The target is a DUF4142 domain-containing protein from a Betaproteobacteria bacterium: MSKINRLSLVASLCLALTGAISAAEGTWQDESQPKPASQGLSRDAQRALICQTVADLAAFQVGMLIRDDARESRQAISPEGMQILRQIRLTEGLASAAFDKLAPQADHDSMYLDAVRKMQAYLNEDRDGADESTRQLVPVCQRTYGQMAAIGELSEDQVQLAEDASRESVAKLTEELQGRPAR

The starting binder is a nanobody, numbered sequentially along its chain: QVQLQESGGGLVQAGGSLRVSCAASGRVSGIDIIAWFRQAPGKEREFLAAMLFNGGTDYGDSVRGRFTISRDYAKNSVDLQLDGLRPEDTAVYYCAAVRAAVGPSNPEFYDYWGQGTQVTVSS

Here is the predicted structure of the unmutated complex.
Amino acid sequence: MSKINRLSLVASLCLALTGAISAAEGTWQDESQPKPASQGLSRDAQRALICQTVADLAAFQVGMLIRDDARESRQAISPEGMQILRQIRLTEGLASAAFDKLAPQADHDSMYLDAVRKMQAYLNEDRDGADESTRQLVPVCQRTYGQMAAIGELSEDQVQLAEDASRESVAKLTEELQGRPAR
Amino acid sequence: QVQLQESGGGLVQAGGSLRVSCAASGRVSGIDIIAWFRQAPGKEREFLAAMLFNGGTDYGDSVRGRFTISRDYAKNSVDLQLDGLRPEDTAVYYCAAVRAAVGPSNPEFYDYWGQGTQVTVSS
């Protein structure tokens, strides 16, 4: 079994993405909670928020897979896996920057936390569906916000912050796997 | 970037309960783990519990079954319910966070720390 196959959660995203946004919205709502804070957002702002949340989950899952694979195989840390993780972390930061641009009057922190709550409820209700939605959405989110950054539509300061955060996250996991703290 | 503030510590009699809370503020996206540690005088920091980004939890052996970690999304807090308290649970309780899917029990991997809240258990 290759490390590439264990990381295929991200790579199998060429499947049709029909209903992914709709499933995320419908499944992430919790009847016992106040109405979602995302009401009143433009469609593009809602997508940015969903992408930020999905990228956070995907990065966590990929990080766990890299760590588990390194323990089982005793092989050197996979550079390909770390690059996949870095790109997903970058996408989270870029989607966050896009949300600030698209909804500058919104309470971003509150809306992000509400989106995380909905994602958690979806994971508890239908883990396989949530994992599939994540796999379908990540490459769409990467292309969307990668393009926005590439054509200068996002704040350069926020793009740099996202780049720095992505490198730091990868460096931290690398340090754990090598058994040495960061200096 | 991220600021953590603990609350809810205090004095409690043995066998009692207490709830400590960790409020996070600032840039909270991308945090993979929020965890609770404690440090008694003259001892190293001890891992108590962690809340993972996916809702998973992990517990230190000494507190499994007595302490419960939970998340309050309305308050943006990660809380630790301390039940069945004993004098040896007396310590400063710390909240910590990290932006990486590291193993949760090693305090050296955490980048953000609160100031701590004192829990004192009297006999």
């Amino acid at each position: 079994m290759s490390k590439i196959n264990r990381l295929s959660l991200v790579a199998s995203l060429c499947l049709a993405l029909t209903g992914a946004i709709s499933a995320a919205e419908g499944t992430w709502q919790d009847e016992s909670q106040p109405k979602p804070a995302s009401q009143g957002l433009s469609r593009d702002a809602q997508r940015a928020l969903i992408c930020q949340t999905v990228a956070d989950l995907a990065a966590f899952q990929v990080g766990m897979l890299i760590r588990d694979d390194a323990r089982e195989s005793r092989q050197a840390i996979s550079p390909e896996g770390m690059q996949i993780l870095r790109q997903i972390r970058l996408t989270e930061g870029l989607a966050s920057a896009a949300f600030d641009k698209l909804a500058p009057q919104a309470d971003h922190d509150s809306m992000y936390l509400d989106a995380v709550r909905k994602m958690q409820a979806y994971l508890n209700e239908d883990r396989d569906g949530a994992d599939e939605s994540t796999r379908q959405l990540v490459p769409v989110c990467q292309r969307t916000y990668g393009q926005m950054a590439a054509i200068g539509e996002l704040s350069e300061d926020q793009v740099q912050l996202a780049e720095d955060a992505s490198r730091e996250s990868v460096a931290k996991l690398t340090e754990e796997l090598q058994g040495r703290p960061a200096r | 970037q991220v600021q953590l503030q603990e609350s809810g510590g205090g004095l409690v009699q043995a066998g009692g309960s207490l709830r400590v809370s960790c409020a996070a503020s600032g840039r909270v996206s991308g945090i993979d783990i929020i965890a609770w540690f404690r440090q008694a005088p003259g001892k190293e920091r001890e891992f108590l519990a962690a809340m993972l980004f996916n809702g998973g939890t992990d517990y230190g052996d000494s507190v499994r079954g007595r302490f419960t970690i939970s998340r309050d999304y309305a308050k943006n807090s990660v809380d630790l319910q301390l039940d069945g308290l004993r004098p040896e649970d007396t310590a400063v309780y710390y909240c910590a966070a990290v932006r990486a899917a590291v193993g949760p029990s090693n305090p050296e991997f955490y980048d953000y720390w609160g100031q701590g809240t004192q829990v004192t258990v009297s006999s």

The site is largely helical. On the target, L57, F60, Y112, L113, V116 and M119 offer nonpolar surface, amid charged residues such as D56, R67, R89, E92, K172 and E176. The nanobody meets it with all three CDR loops and part of its framework. Every structure and outcome here is computed; none is measured.

Q: In CDR3, the binder's D111 forms a salt bridge with the target's K172. What does D111A do?

A: The predicted effect is strongly negative, and the variant has no reliable placement on the target. Alanine cannot pair with lysine, so the lost charge is a likely cause.

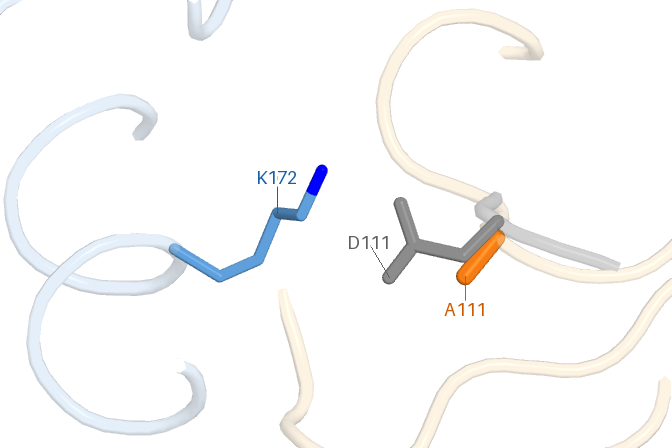
D111A is laid onto the earlier design's pose beside K172, with the old side chain gray, the new one orange and the target blue. Only one of the repeated predictions is pictured each time, with dashes for its possible hydrogen bonds; the text counts only contacts that most of the models share.

Q: N54, in the binder's CDR2, rests against the target's F60. How does N54L fare?

A: It is heavily disfavored by the calculation, which settles on no convincing complex. Leucine might seem a natural partner for an aromatic ring, but asparagine's polar amide or backbone preferences may help shape this loop.

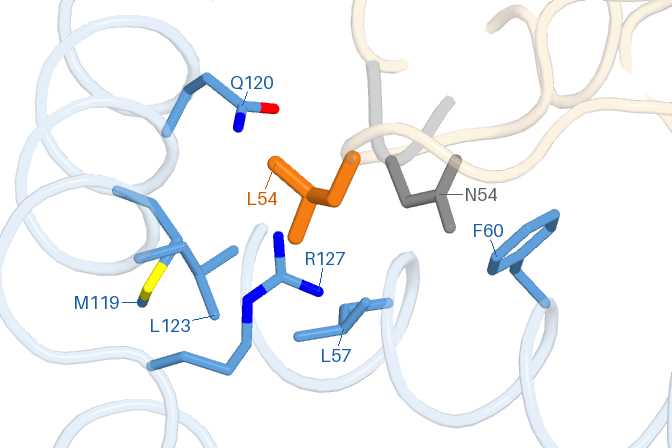
N54L is shown with the target's L57, F60, M119, Q120, L123 and R127.

Q: The backbone of R99, in CDR3, hydrogen-bonds to the target's S169. What follows from R99S?

A: The modelled interface deteriorates sharply, leaving the binding mode uncertain. Serine has the same backbone groups, so that bond alone does not explain the result.

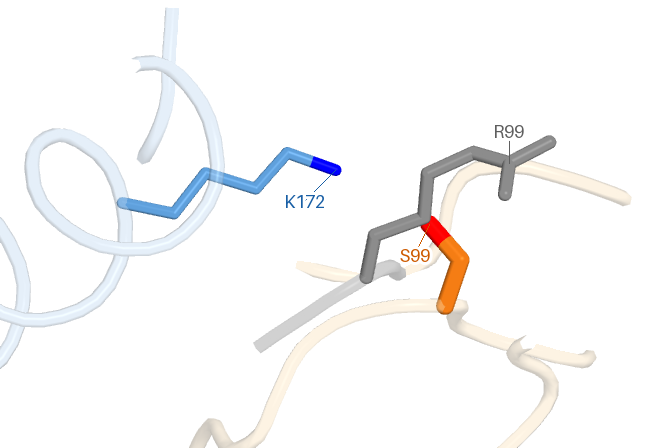
R99S is shown near the target's K172.

Q: The binder's L52, in CDR2, also leans on the target's F60. What about L52V?

A: This mutation is expected to hurt a great deal, and no dependable pose emerges. Valine is shorter and branches closer to the backbone, so it may fail to reach the ring.

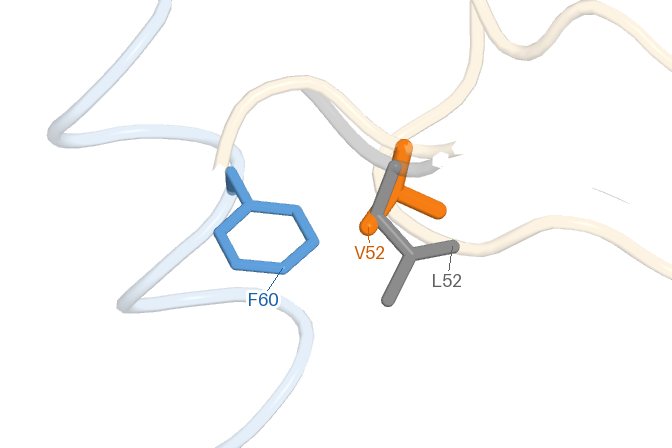
L52V is shown beside the target's F60.

Q: V28, in CDR1, sits against the target's Y112 and L113. What does V28I bring?

A: The predicted effect is positive, and this variant becomes the working design. I28 keeps the same partners. Its extra carbon probably fills the nonpolar patch better while preserving valine's branched shape.

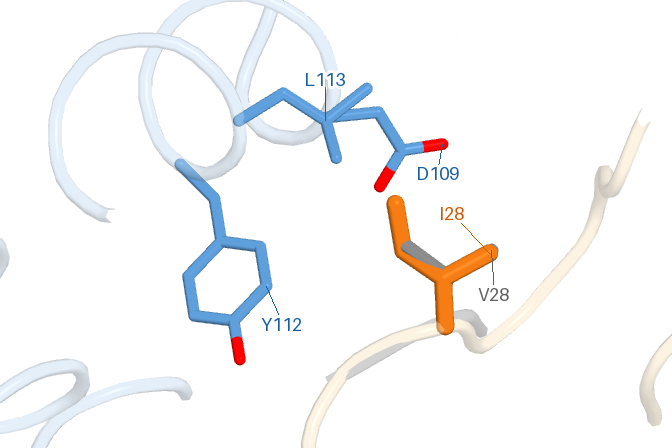
V28I is shown with the target's D109, Y112 and L113.

Q: F53, in CDR2, nestles among the target's D56, L57, F60, V116 and M119, with a backbone hydrogen bond to Q120. How does F53H compare?

A: The calculation strongly disfavors it and cannot place the binder with confidence. Histidine's smaller, more polar ring is probably a poor match for this mostly hydrophobic pocket.

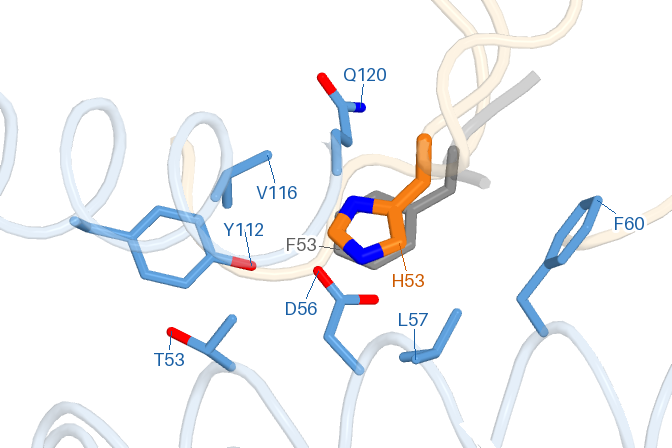
F53H is shown among the target's T53, D56, L57, F60, Y112, V116 and Q120.

Q: G30, in CDR1, makes a backbone hydrogen bond to the target's D56. What happens with G30S?

A: A large negative effect is predicted, with no trustworthy arrangement of the two proteins. Glycine permits close approach and unusual backbone angles, and even a small side chain could interfere with either.

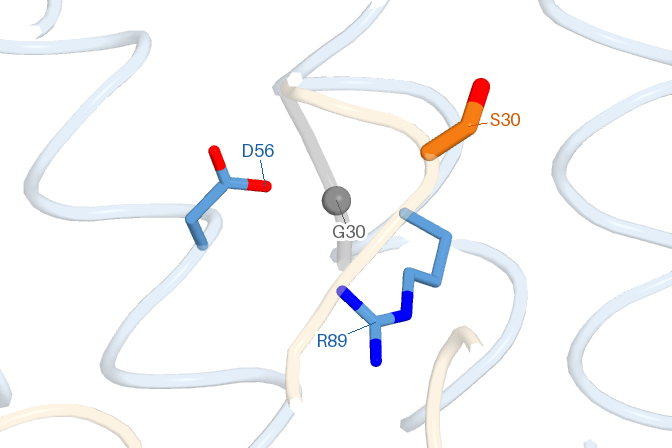
G30S is laid onto the earlier design's pose near the target's D56 and R89.

Q: The binder's R99 still has its backbone bond to the target's S169. What does R99G do?

A: It is expected to hurt badly, and the pose is again unresolved. Since serine and glycine both remove a long, charged side chain, arginine may support CDR3 in a way its target contacts do not reveal.

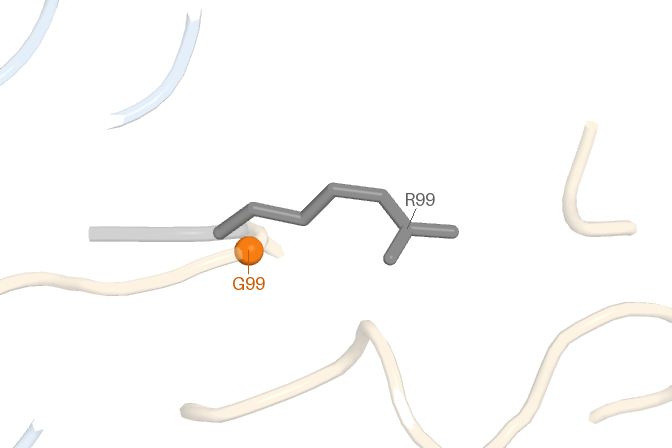
R99G is laid onto the earlier design's pose, with no target residue close enough to draw.

Q: A100, next along CDR3, lies against the target's K172. What is the effect of A100P?

A: The modelled interface deteriorates severely, and no clear docking remains. Proline restricts the backbone and removes its amide hydrogen, which could distort a stretch that grips the target through backbone hydrogen bonds.

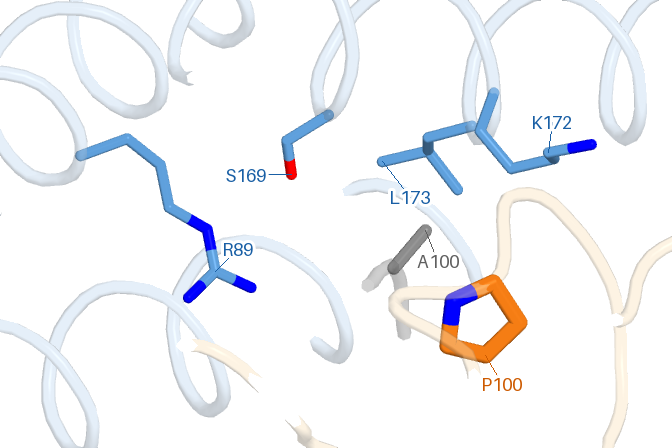
A100P is laid onto the earlier design's pose with the target's R89, S169, K172 and L173.

Q: Back at the salt bridge between the binder's D111 and the target's K172, how does D111L fare?

A: It is strongly disfavored by the calculation, which finds no secure pose. Leucine is close to aspartate in size yet does badly, as alanine does, suggesting that the charge matters more than bulk.

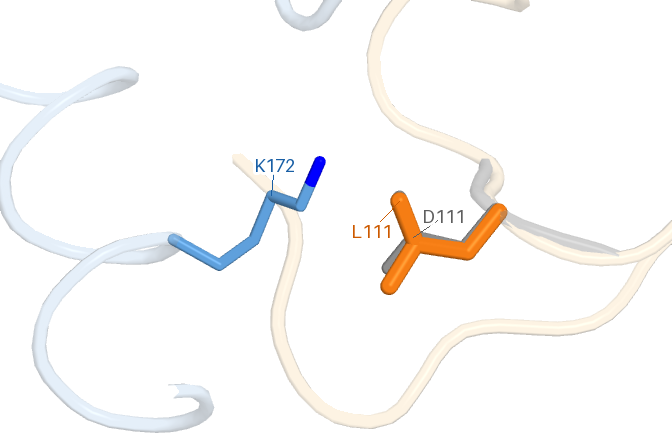
D111L is laid onto the earlier design's pose beside the target's K172.

Q: D58, in the binder's CDR2, has no lasting contact with the target. What does D58E do?

A: The modelled interface improves greatly, and the working design now carries both V28I and D58E. E58 makes no consistent target contact either, so direct interactions do not explain the gain. The longer acidic side chain might help organize the nanobody itself.

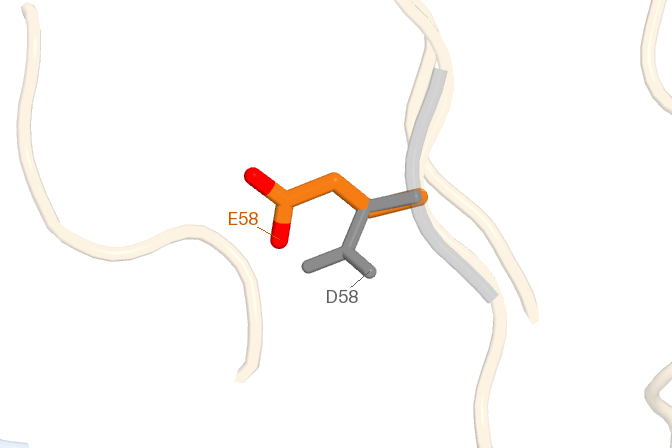
D58E is shown with no target residue close enough to draw.

Q: N106, in CDR3, also lacks a regular partner on the target. What comes of N106L?

A: The predicted effect is strongly negative. L106 only grazes the target's R180, while the binder's A101 loses its backbone hydrogen bond to the target's R67. Replacing asparagine may disturb the shape of the loop.

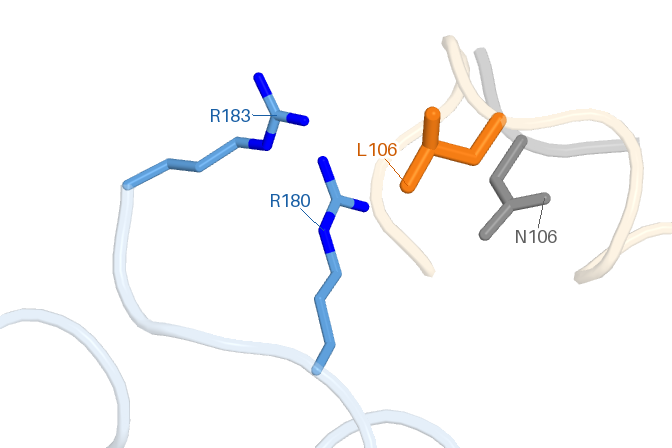
N106L is shown with the target's R180 and R183.

Q: G26, in CDR1, just brushes the target's D109. How does G26R turn out?

A: It is expected to hurt considerably. R26 still only skims D109, forming no salt bridge. The binder's I28, Y73 and A101 lose contacts with the target's D109, V116 and R67, respectively, suggesting that replacing glycine shifts the whole fit.

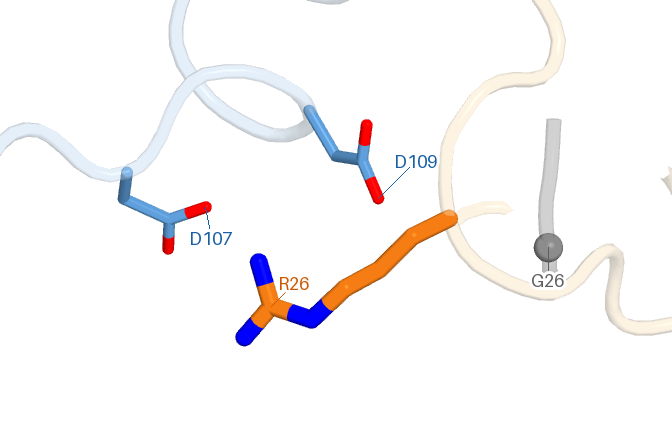
G26R is shown with the target's D107 and D109.

Q: The binder's F53 occupies the pocket lined by the target's D56, L57, F60, V116 and M119, and its backbone bonds to Q120. What about F53W?

A: The calculation disfavors it by a wide margin. W53 keeps those contacts and adds the target's T53, while the binder's Y73 now packs against the target's Q120. More contact need not mean a better fit: taken with histidine, this suggests a pocket matched to phenylalanine's size and nonpolar character.

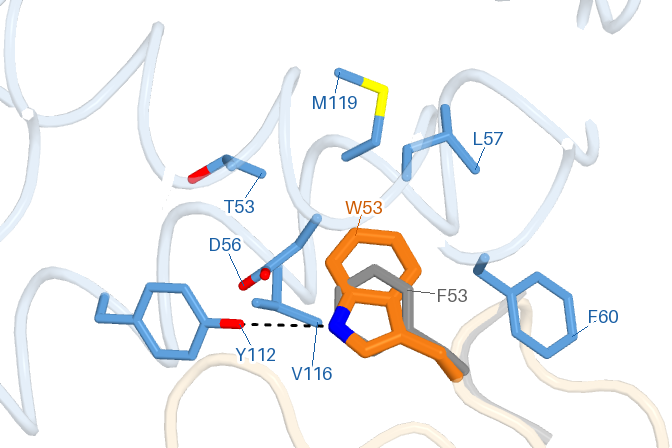
F53W is shown among the target's T53, D56, L57, F60, Y112, V116 and M119.

Q: The binder's N106 remains without a steady target contact. What does N106T do?

A: The modelled interface deteriorates markedly. T106 gains no regular partner, so the contacts offer no explanation. With both nonpolar leucine and polar threonine disfavored, asparagine may have a specific structural role in CDR3.

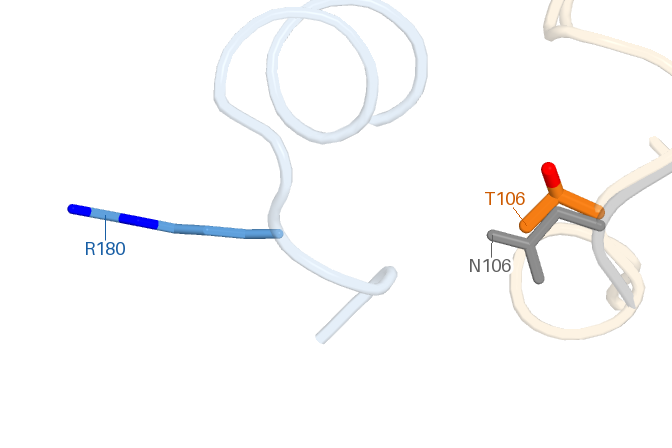
N106T is shown near the target's R180.

The best design overall carries V28I and D58E, has a confidently predicted interface and is computed to be far better than the start: QVQLQESGGGLVQAGGSLRVSCAASGRISGIDIIAWFRQAPGKEREFLAAMLFNGGTEYGDSVRGRFTISRDYAKNSVDLQLDGLRPEDTAVYYCAAVRAAVGPSNPEFYDYWGQGTQVTVSS

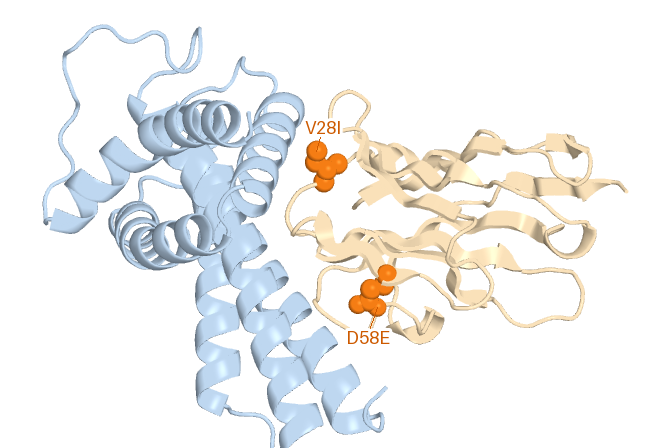
The final complex has the target in pale blue, the binder in pale orange and the side chains that differ from the start as orange spheres.

The predictions favor a closely fitted hydrophobic core. The binder's F53 fills the pocket by the target's L57, F60, V116 and M119, while its L52 and N54 flank F60. Isoleucine is preferred over valine at binder position 28, against the target's Y112 and L113, with framework residues Y73 and N76 alongside.

Polar contacts surround this core in the model. The binder's D111, D32 and E108 pair with the target's K172, R89 and R180, respectively, though only the first pairing is probed by mutation. The binder's S29 hydrogen-bonds to the target's Q52 and E92, and loop backbones bond to the target's D56, R67, S169 and E176.

The calculations also favor keeping the binder's G26, G30, R99, A100 and N106, probably for loop shape, and using glutamate at 58. They argue against removing the charge at 111, shortening L52, making N54 hydrophobic, or giving position 53 a larger or more polar ring.